# Mutating a minibinder against a peptidase A2 domain-containing protein

The surface covered by this binder consists of an exposed β-strand edge, a hydrophobic patch beside it, and neighbouring loops that carry several arginines. It belongs to a peptidase A2 domain-containing protein from Acidobacteriota, and the sequence used may be just one domain of that protein.

Target sequence: MAHTFSFRIKHDYDTTKTGITIPVELTDGSNVVQIDAKLDTGASFCIFERAYGEMLGLNVEGGAQALVSTANSTFQAFGHWLTMTALGFQFDVMVYFAADENIRRSVLGRRGFIDQLRLCLIEHDGELYVSKYDDE

Starting minibinder, 88 residues: QNYPEVTFYLEYEDADGNLYEMEATIDEDGDILVPFLNGSPSPDMDLYLDGDTLVVEIDGETFEFPLDVEEAEITVDGQTLFVRKLPN

Predicted starting complex, target first:
Amino acid sequence: MAHTFSFRIKHDYDTTKTGITIPVELTDGSNVVQIDAKLDTGASFCIFERAYGEMLGLNVEGGAQALVSTANSTFQAFGHWLTMTALGFQFDVMVYFAADENIRRSVLGRRGFIDQLRLCLIEHDGELYVSKYDDE
Amino acid sequence: QNYPEVTFYLEYEDADGNLYEMEATIDEDGDILVPFLNGSPSPDMDLYLDGDTLVVEIDGETFEFPLDVEEAEITVDGQTLFVRKLPN
């Protein structure tokens, strides 16, 4: 017996590049920035490079202070409540910006992004299908 | 690497009696995010995994907890670290 699911959005991505890239828009209500972020089902939080926070005109260090520890480094990050638009869906979410401008990490994690969606991934074809969790 | 996501509440009291509160979320990649809830501890603080052990280095001391701990408290040289696993 086959199971059938319906999704509102199909996103095509380039399978020759590292990661599944999703174009997102962040805004604080006044300024906007466009980011190509990587979908990361193993990440718990959305973390972006410092430069994007600066493009929004944020005082990056004015956000909620956090420490981020990875296998390669430990760095400070600062959380800001922002509106994110991705693939036509809009989220109010806490996102973190790395303090060190040399951290090149822009990822979409589980809390506040993935946990609000239904996803179908067909890597062979470079296809990501998306709906809000409570959509049909 | 495949870690189950887990979040701990941490409370640190330094040798002078100052209290700092934090959370630590270990994600499925093994990366750790540590929001500071109250206060800002020493700038040379570090928090990392050594196998199944959560290691917290702060103010020249090292505190170690297994990842399956529900709750623990360690005092060394007047410095106390309390750890409690939060529900998922």
């Amino acid at each position: 017996m086959a199971h059938t699911f319906s999704f509102r959005i199909k996103h095509d991505y380039d399978t020759t590049k590292t990661g599944i890239t999703i174009p997102v828009e962040l805004t604080d209500g006044s300024n906007v920035v466009q980011i190509d972020a990587k979908l990361d089902t193993g990440a718990s939080f959305c973390i972006f490079e410092r430069a994007y926070g600066e493009m929004l005109g944020l005082n990056v260090e004015g956000g909620a202070q956090a420490l981020v520890s990875t296998a390669n480094s430990t760095f400070q990050a600062f959380g800001h409540w922002l509106t994110m638009t991705a693939l036509g869906f809009q989220f109010d979410v806490m996102v973190y910006f790395a303090a060190d401008e040399n951290i090149r990490r822009s990822v979409l994690g589980r809390r506040g992004f993935i946990d609000q969606l239904r996803l179908c991934l067909i890597e062979h074809d470079g296809e990501l299908y998306v709906s809000k969790y409570d959509d049909e | 690497q495949n870690y189950p996501e887990v979040t701990f509440y941490l409370e640190y009291e330094d040798a002078d009696g100052n209290l700092y509160e934090m959370e630590a979320t270990i994600d499925e990649d093994g990366d750790i995010l540590v929001p500071f809830l109250n206060g800002s501890p020493s700038p040379d603080m570090d928090l990392y995994l050594d196998g199944d052990t959560l290691v917290v280095e702060i103010d020249g001391e090292t505190f170690e907890f297994p990842l399956d701990v529900e709750e623990a408290e360690i005092t060394v040289d007047g410095q106390t670290l309390f750890v409690r696993k939060l529900p998922n």

Every structure and binding outcome here was predicted by computation, and none was measured.

In the starting model, the binder's third strand paired with the target's strand edge: binder Ile32, Val34 and Phe36 made backbone hydrogen bonds to target Ser69, Leu67 and Gln65, respectively. Binder Leu33 lay on the patch formed by target Phe45, Ala66, Val68 and Tyr96. The binder's Glu28–Asp29 turn bonded to the backbone of target Gly42, while binder Glu5, Glu28 and Asp31 formed salt bridges with target Arg111, Arg110 and Arg105.

Each round mutated the best design so far, called the parent sequence, and was compared with it.

## Round 1: E5Q/D29T/L47F

The combination E5Q/D29T/L47F scored below the parent sequence. Binder Gln5 exchanged the glutamate's bonds to target Ser44 and Arg111 for a hydrogen bond to Arg110, and the turn lost its backbone bonds to target Gly42. Meanwhile binder Phe47 gained packing against target Leu67. The net loss could not be assigned to any one mutation.

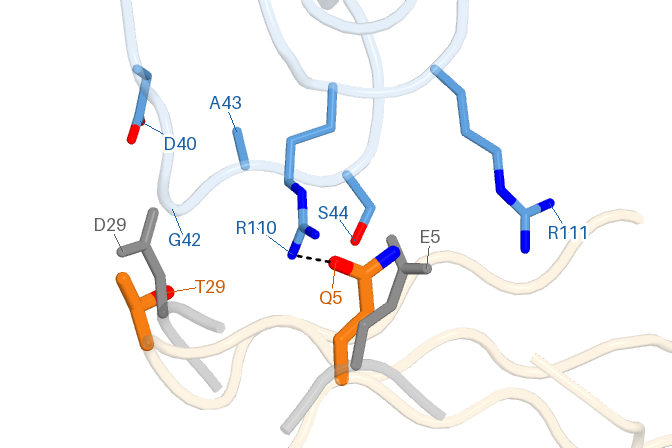
E5Q and D29T near target Gly42, Ser44, Arg110 and Arg111, with old side chains gray, new ones orange and target residues blue. Here and below, any dashes link polar atoms that lie close in one sampled model; the text follows the consensus of the predictions, so the two can differ.

## Round 2: T7W

T7W, in the first strand, gave a poorer predicted binder. Binder Thr7 had hydrogen-bonded to target Arg111, and the mutant could not be placed reliably on the target. Losing the hydroxyl or adding the bulky indole might have been responsible.

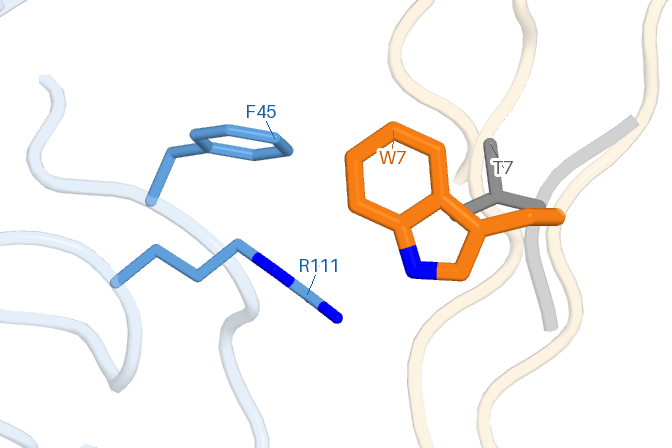
T7W beside target Phe45 and Arg111.

## Round 3: I32Q

The predicted effect of I32Q was strongly negative. Binder Ile32 had bonded to target Ser69 through its backbone, which glutamine could in principle also do, yet no dependable binding arrangement emerged. The isoleucine side chain may therefore have supported the binder's own strand.

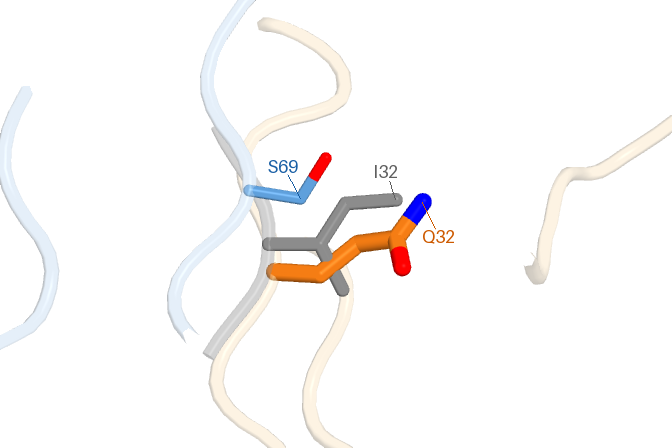
I32Q opposite target Ser69.

## Round 4: D31N

D31N, in the third strand, was inferior by the score. Binder Asn31 still rested against target Thr70 but lost the salt bridge to Arg105. Asparagine is nearly the same shape as aspartate, so the missing charge was the likely cause.

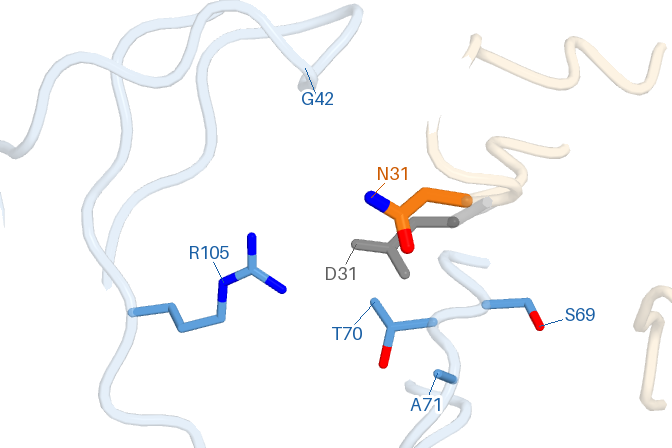
D31N with target Thr70 and Arg105.

## Round 5: I32M

I32M scored far below the parent sequence. Where binder Ile32 had paired with target Ser69, methionine left the complex too uncertain to interpret. Hydrophobicity alone was apparently insufficient, perhaps because methionine lacks the β-branching that favors an extended strand.

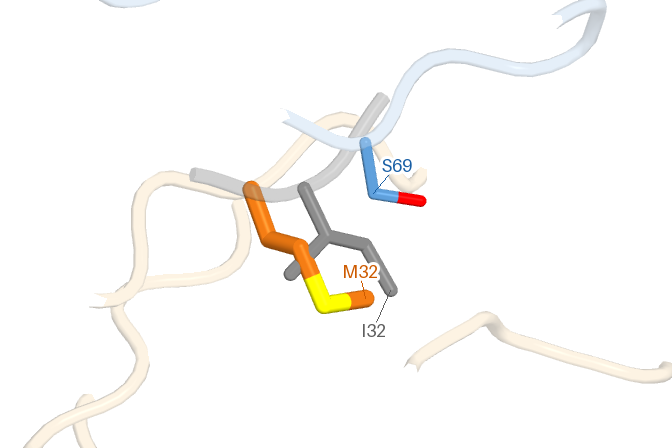
I32M across from target Ser69.

## Round 6: E5N

The loop mutation E5N had a negative predicted effect. Binder Asn5 only grazed target Arg110, giving up the glutamate's hydrogen bond to Ser44 and salt bridge to Arg111. Binder Asp29 also lost its backbone bond to target Gly42. As with glutamine in round 1, a neutral amide seemed a poor substitute for an acid here.

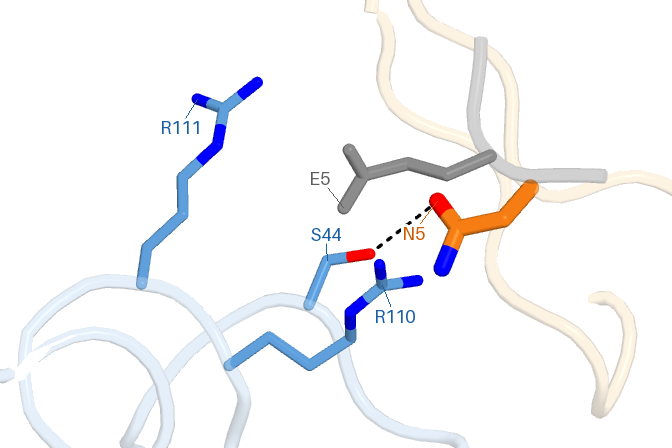
E5N near target Ser44, Arg110 and Arg111.

## Round 7: D31Q

D31Q made a far poorer predicted binder. Binder Asp31 had engaged target Thr70 and Arg105, whereas the mutant had no trustworthy placement. Glutamine removes the charge just as asparagine does, and its extra length may explain the heavier penalty.

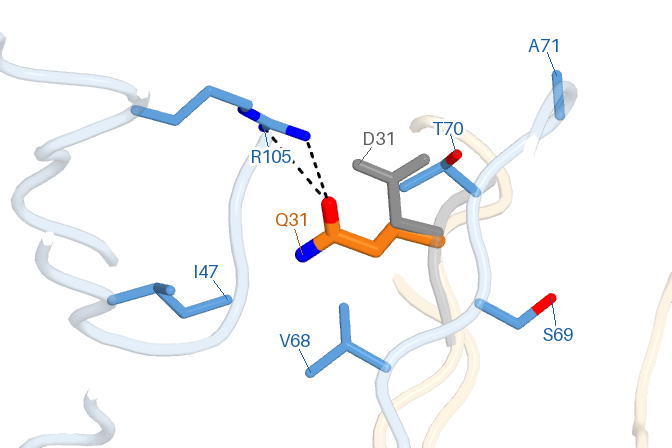
D31Q among target Ser69, Thr70, Ala71 and Arg105.

## Round 8: L47F

On its own, L47F scored above the parent sequence and was carried forward. Binder Leu47, in the fourth strand, had offered only a backbone hydrogen bond to target Ser69. Phenylalanine kept it and added packing on target Leu67, while binder Pro41 settled against target Gln65, Leu67 and Gln76. This broader nonpolar coverage probably outweighed some packing lost by binder Leu33 and Val34. It also implied that the loss in round 1 involved the accompanying mutations.

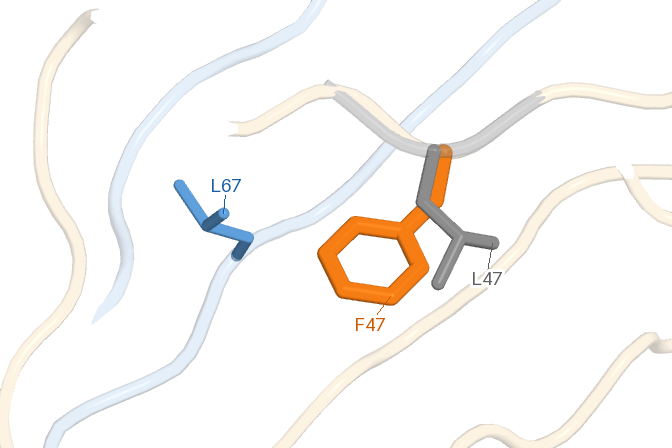
L47F next to target Leu67.

## Round 9: D27N/D29R/P35R

D27N/D29R/P35R was far inferior by the score. Binder Arg29 made a salt bridge with target Asp40 but also approached the positive Arg105, and the turn lost its backbone pairing with target Gly42. Binder Asn27 traded its packing for a hydrogen bond to that glycine, while binder Arg35, like the proline, made little contact. The new salt bridge did not rescue the combination, although the individual effects could not be separated.

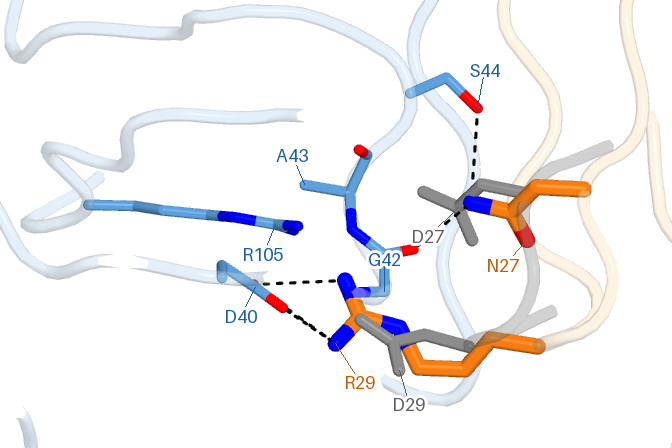
D29R and D27N near target Asp40, Gly42, Ser44 and Arg105.

## Round 10: D29L

D29L gave a poorer predicted binder. Binder Asp29 had sat close to the like-charged target Asp40. Leucine removed that repulsion and still touched target Gly42, but lost the backbone hydrogen bond to it. Aspartate suits tight turns, and that geometry may have mattered more than the charge conflict.

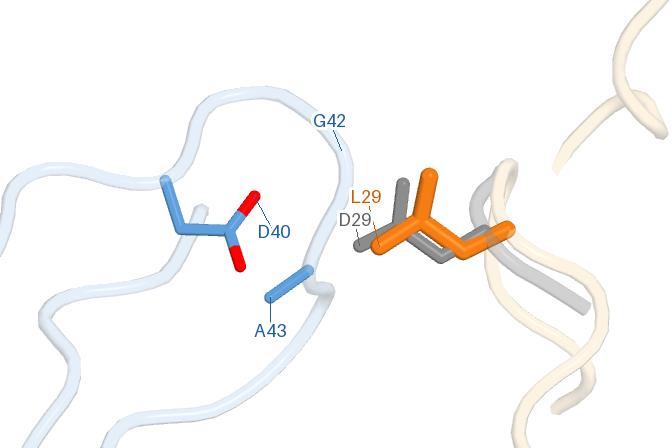
D29L with target Asp40, Gly42 and Ala43.

## Round 11: P35V

The predicted effect of P35V was positive, and it joined L47F in the parent sequence. Binder Pro35 had only brushed target Gln65, Ala66 and Tyr96, whereas valine packed against Tyr96, although binder Leu33 lost contact with target Val68. Valine plausibly helped both by covering the aromatic ring and by suiting a β-strand better than proline.

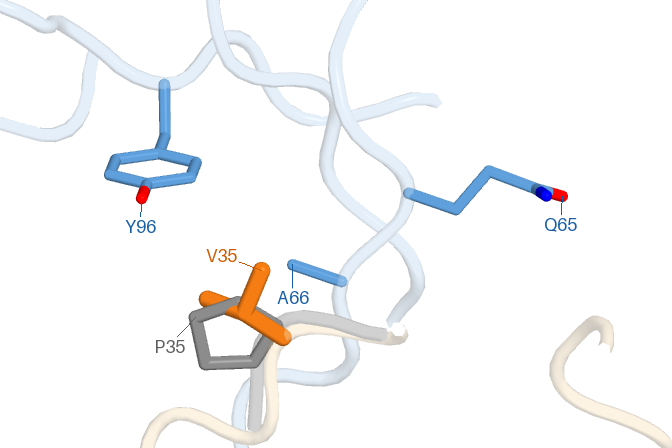
P35V beside target Gln65, Ala66 and Tyr96.

## Round 12: D27E

D27E, in the second strand, scored far below the parent sequence. Binder Glu27 retained packing on target Ala43 and Ser44 and added a hydrogen bond to the Ser44 backbone. However, binder Glu28 and Asp29 lost their backbone bonds to target Gly42, suggesting that the longer side chain displaced the turn.

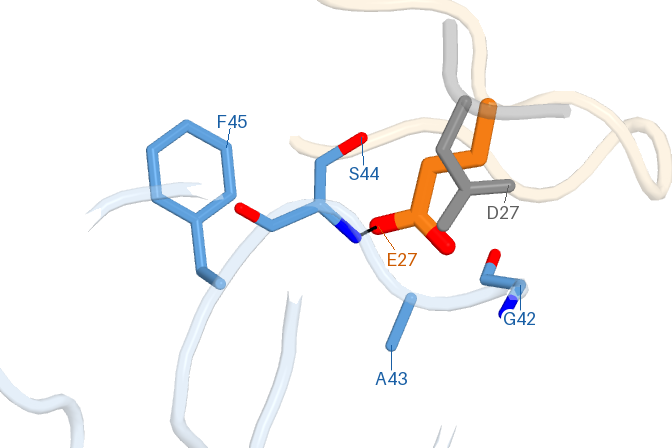
D27E along the target loop from Gly42 to Phe45.

## Round 13: S40Y

S40Y scored about level with the parent sequence and was not kept. In this binder loop, a hydrogen bond to target Gln65 gave way to ring packing on the same residue. Binder Leu33 and Phe36 gained contacts while Pro41 lost some, in what looked like an even exchange.

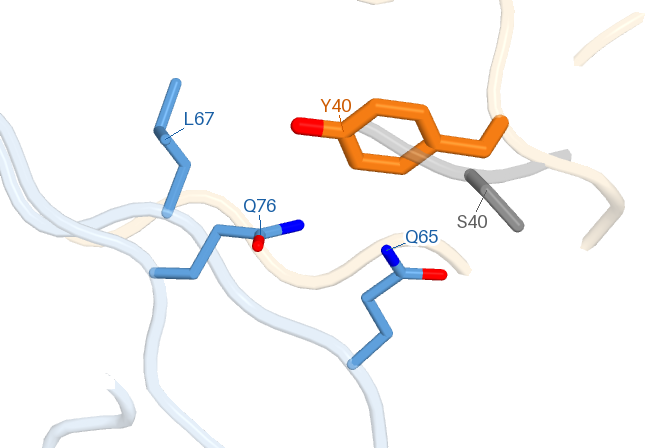
S40Y near target Gln65, Leu67 and Gln76.

## Round 14: L33M/F36W/F47L

L33M/F36W/F47L produced a far poorer predicted binder. Binder Met33 and Trp36 touched more of the target's strand, but the return to Leu47 removed that position's packing on target Leu67, and binder Ser40 lost its bond to target Gln65. Undoing round 8 probably contributed, though the other mutations may have too.

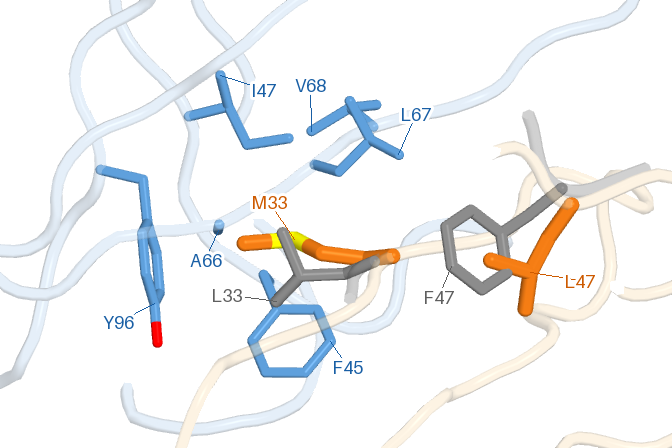
L33M and F47L with target Phe45, Ala66, Leu67, Val68 and Tyr96.

## Round 15: D29L

D29L, now in the parent sequence containing Val35, was again inferior by the score. This time binder Glu28, as well as residue 29, lost its backbone bond to target Gly42, reinforcing the inference that leucine distorted the turn.

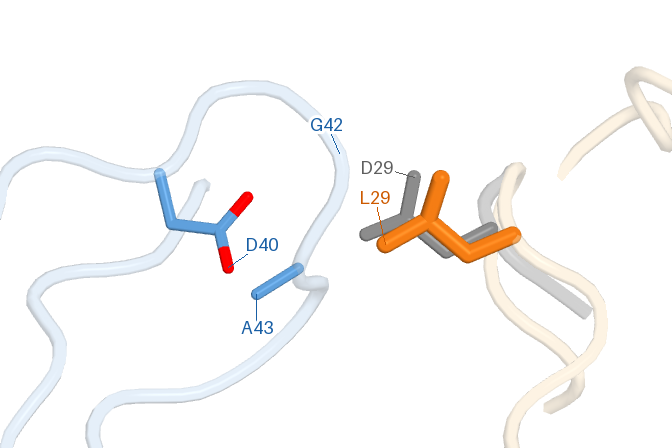
D29L facing target Asp40, Gly42 and Ala43.

## Round 16: F36M

F36M had a strongly negative predicted effect. Binder Met36 preserved the backbone bond to target Gln65 but not the ring's packing on Gln65 and Leu67. Binder Ser40 and Pro41 lost contacts too, so the phenyl ring may have both covered the target strand and organized the binder's following loop.

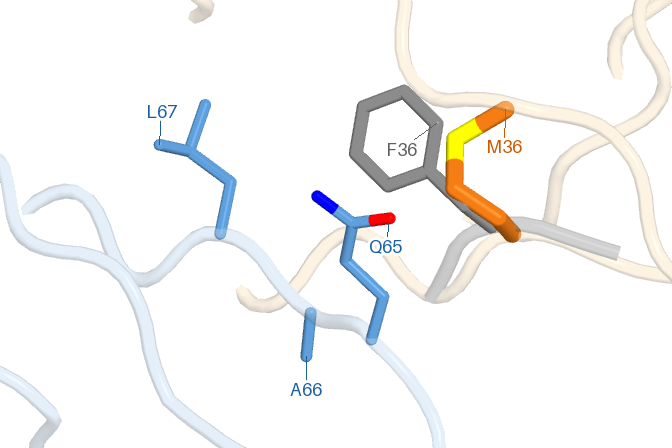
F36M alongside target Gln65, Ala66 and Leu67.

## Round 17: D27G

D27G left the score essentially unchanged, and the parent sequence stood. Glycine gave up the packing on target Ala43 and Ser44, and binder Glu5, Thr7 and Glu28 lost hydrogen bonds. In apparent compensation, binder Asp29 bonded to target Ser44 and binder Thr25 met target Arg111. Position 27 seemed to tolerate shrinking better than lengthening.

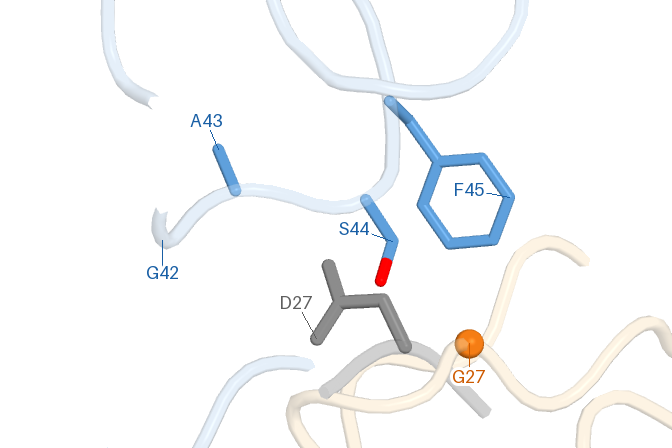
D27G beside target Gly42, Ala43, Ser44 and Phe45.

## Round 18: I32S

I32S was far inferior by the score. The backbone bond to target Ser69 survived, but binder Asp27 exchanged its packing for a hydrogen bond and binder Glu28 lost its bond to target Gly42. The contacts at position 32 itself did not explain the drop. Together with glutamine and methionine, serine pointed to a structural role for isoleucine.

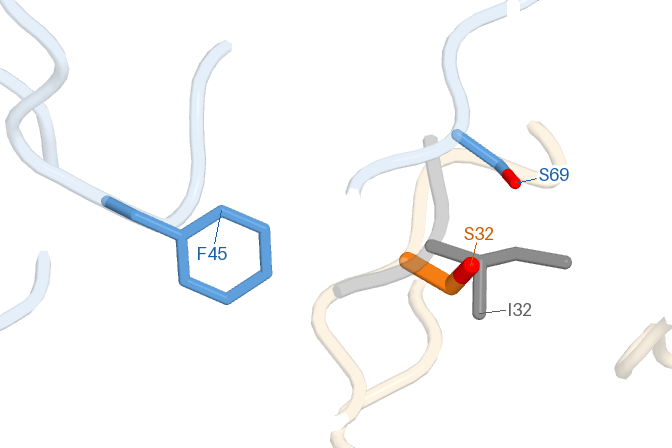
I32S with target Phe45 and Ser69.

## Round 19: E28Y/E61V/R84E

E28Y/E61V/R84E gave a better predicted binder and was retained. Binder Tyr28 kept the backbone bond to target Gly42 and replaced the salt bridge to target Arg110 with packing and a hydrogen bond, as suits an aromatic ring beside a guanidinium group. Binder positions 61 and 84, in the sixth and eighth strands, had no persistent target contact before or after. The tyrosine was the visible interface change, but its contribution was never isolated.

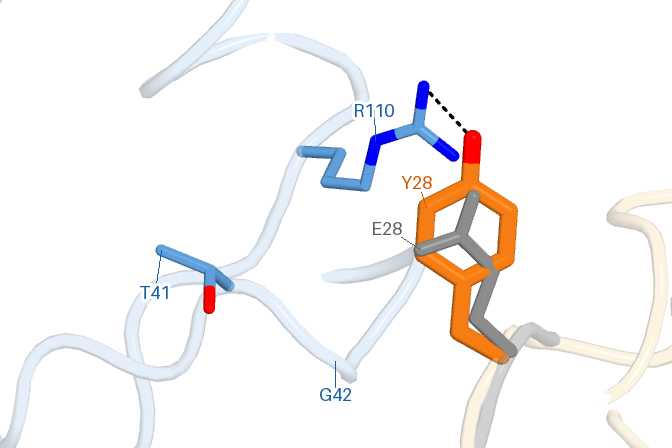
E28Y near target Thr41, Gly42 and Arg110.

## The final design and what the target wants

The best design came from round 19 and carried E28Y/P35V/L47F/E61V/R84E. It scored far above the starting design, with a confidently predicted interface.

Final sequence: QNYPEVTFYLEYEDADGNLYEMEATIDYDGDILVVFLNGSPSPDMDFYLDGDTLVVEIDGVTFEFPLDVEEAEITVDGQTLFVEKLPN

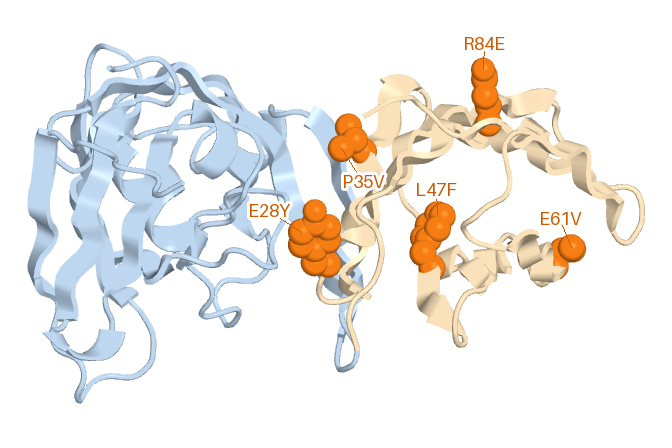
The final complex, with the target pale blue, the binder pale orange and side chains that differ from the start as orange spheres.

The predictions favored a binder strand that pairs with target Gln65, Leu67 and Ser69 through the backbones of binder positions 36, 34 and 32. Isoleucine was preferred at 32 over every replacement tried. Around this pairing they favored nonpolar coverage: binder Leu33 on the hydrophobic patch, binder Val35 on target Tyr96, and phenylalanines at binder positions 36 and 47 against target Leu67.

At the target's loops, they favored acids at binder positions 5 and 31, facing target Arg110, Arg111 and Arg105, and the small, polar Thr7 on the binder. The turn against target Gly42 did best with binder Asp29 and accommodated tyrosine at 28. Binder position 27 tolerated glycine, and position 40 tolerated tyrosine.

The predictions argued against neutralizing those acids, placing tryptophan at 7, lengthening 27 or removing the ring at 36. They also disfavored relieving a charge conflict at the expense of the turn's backbone hydrogen bonds.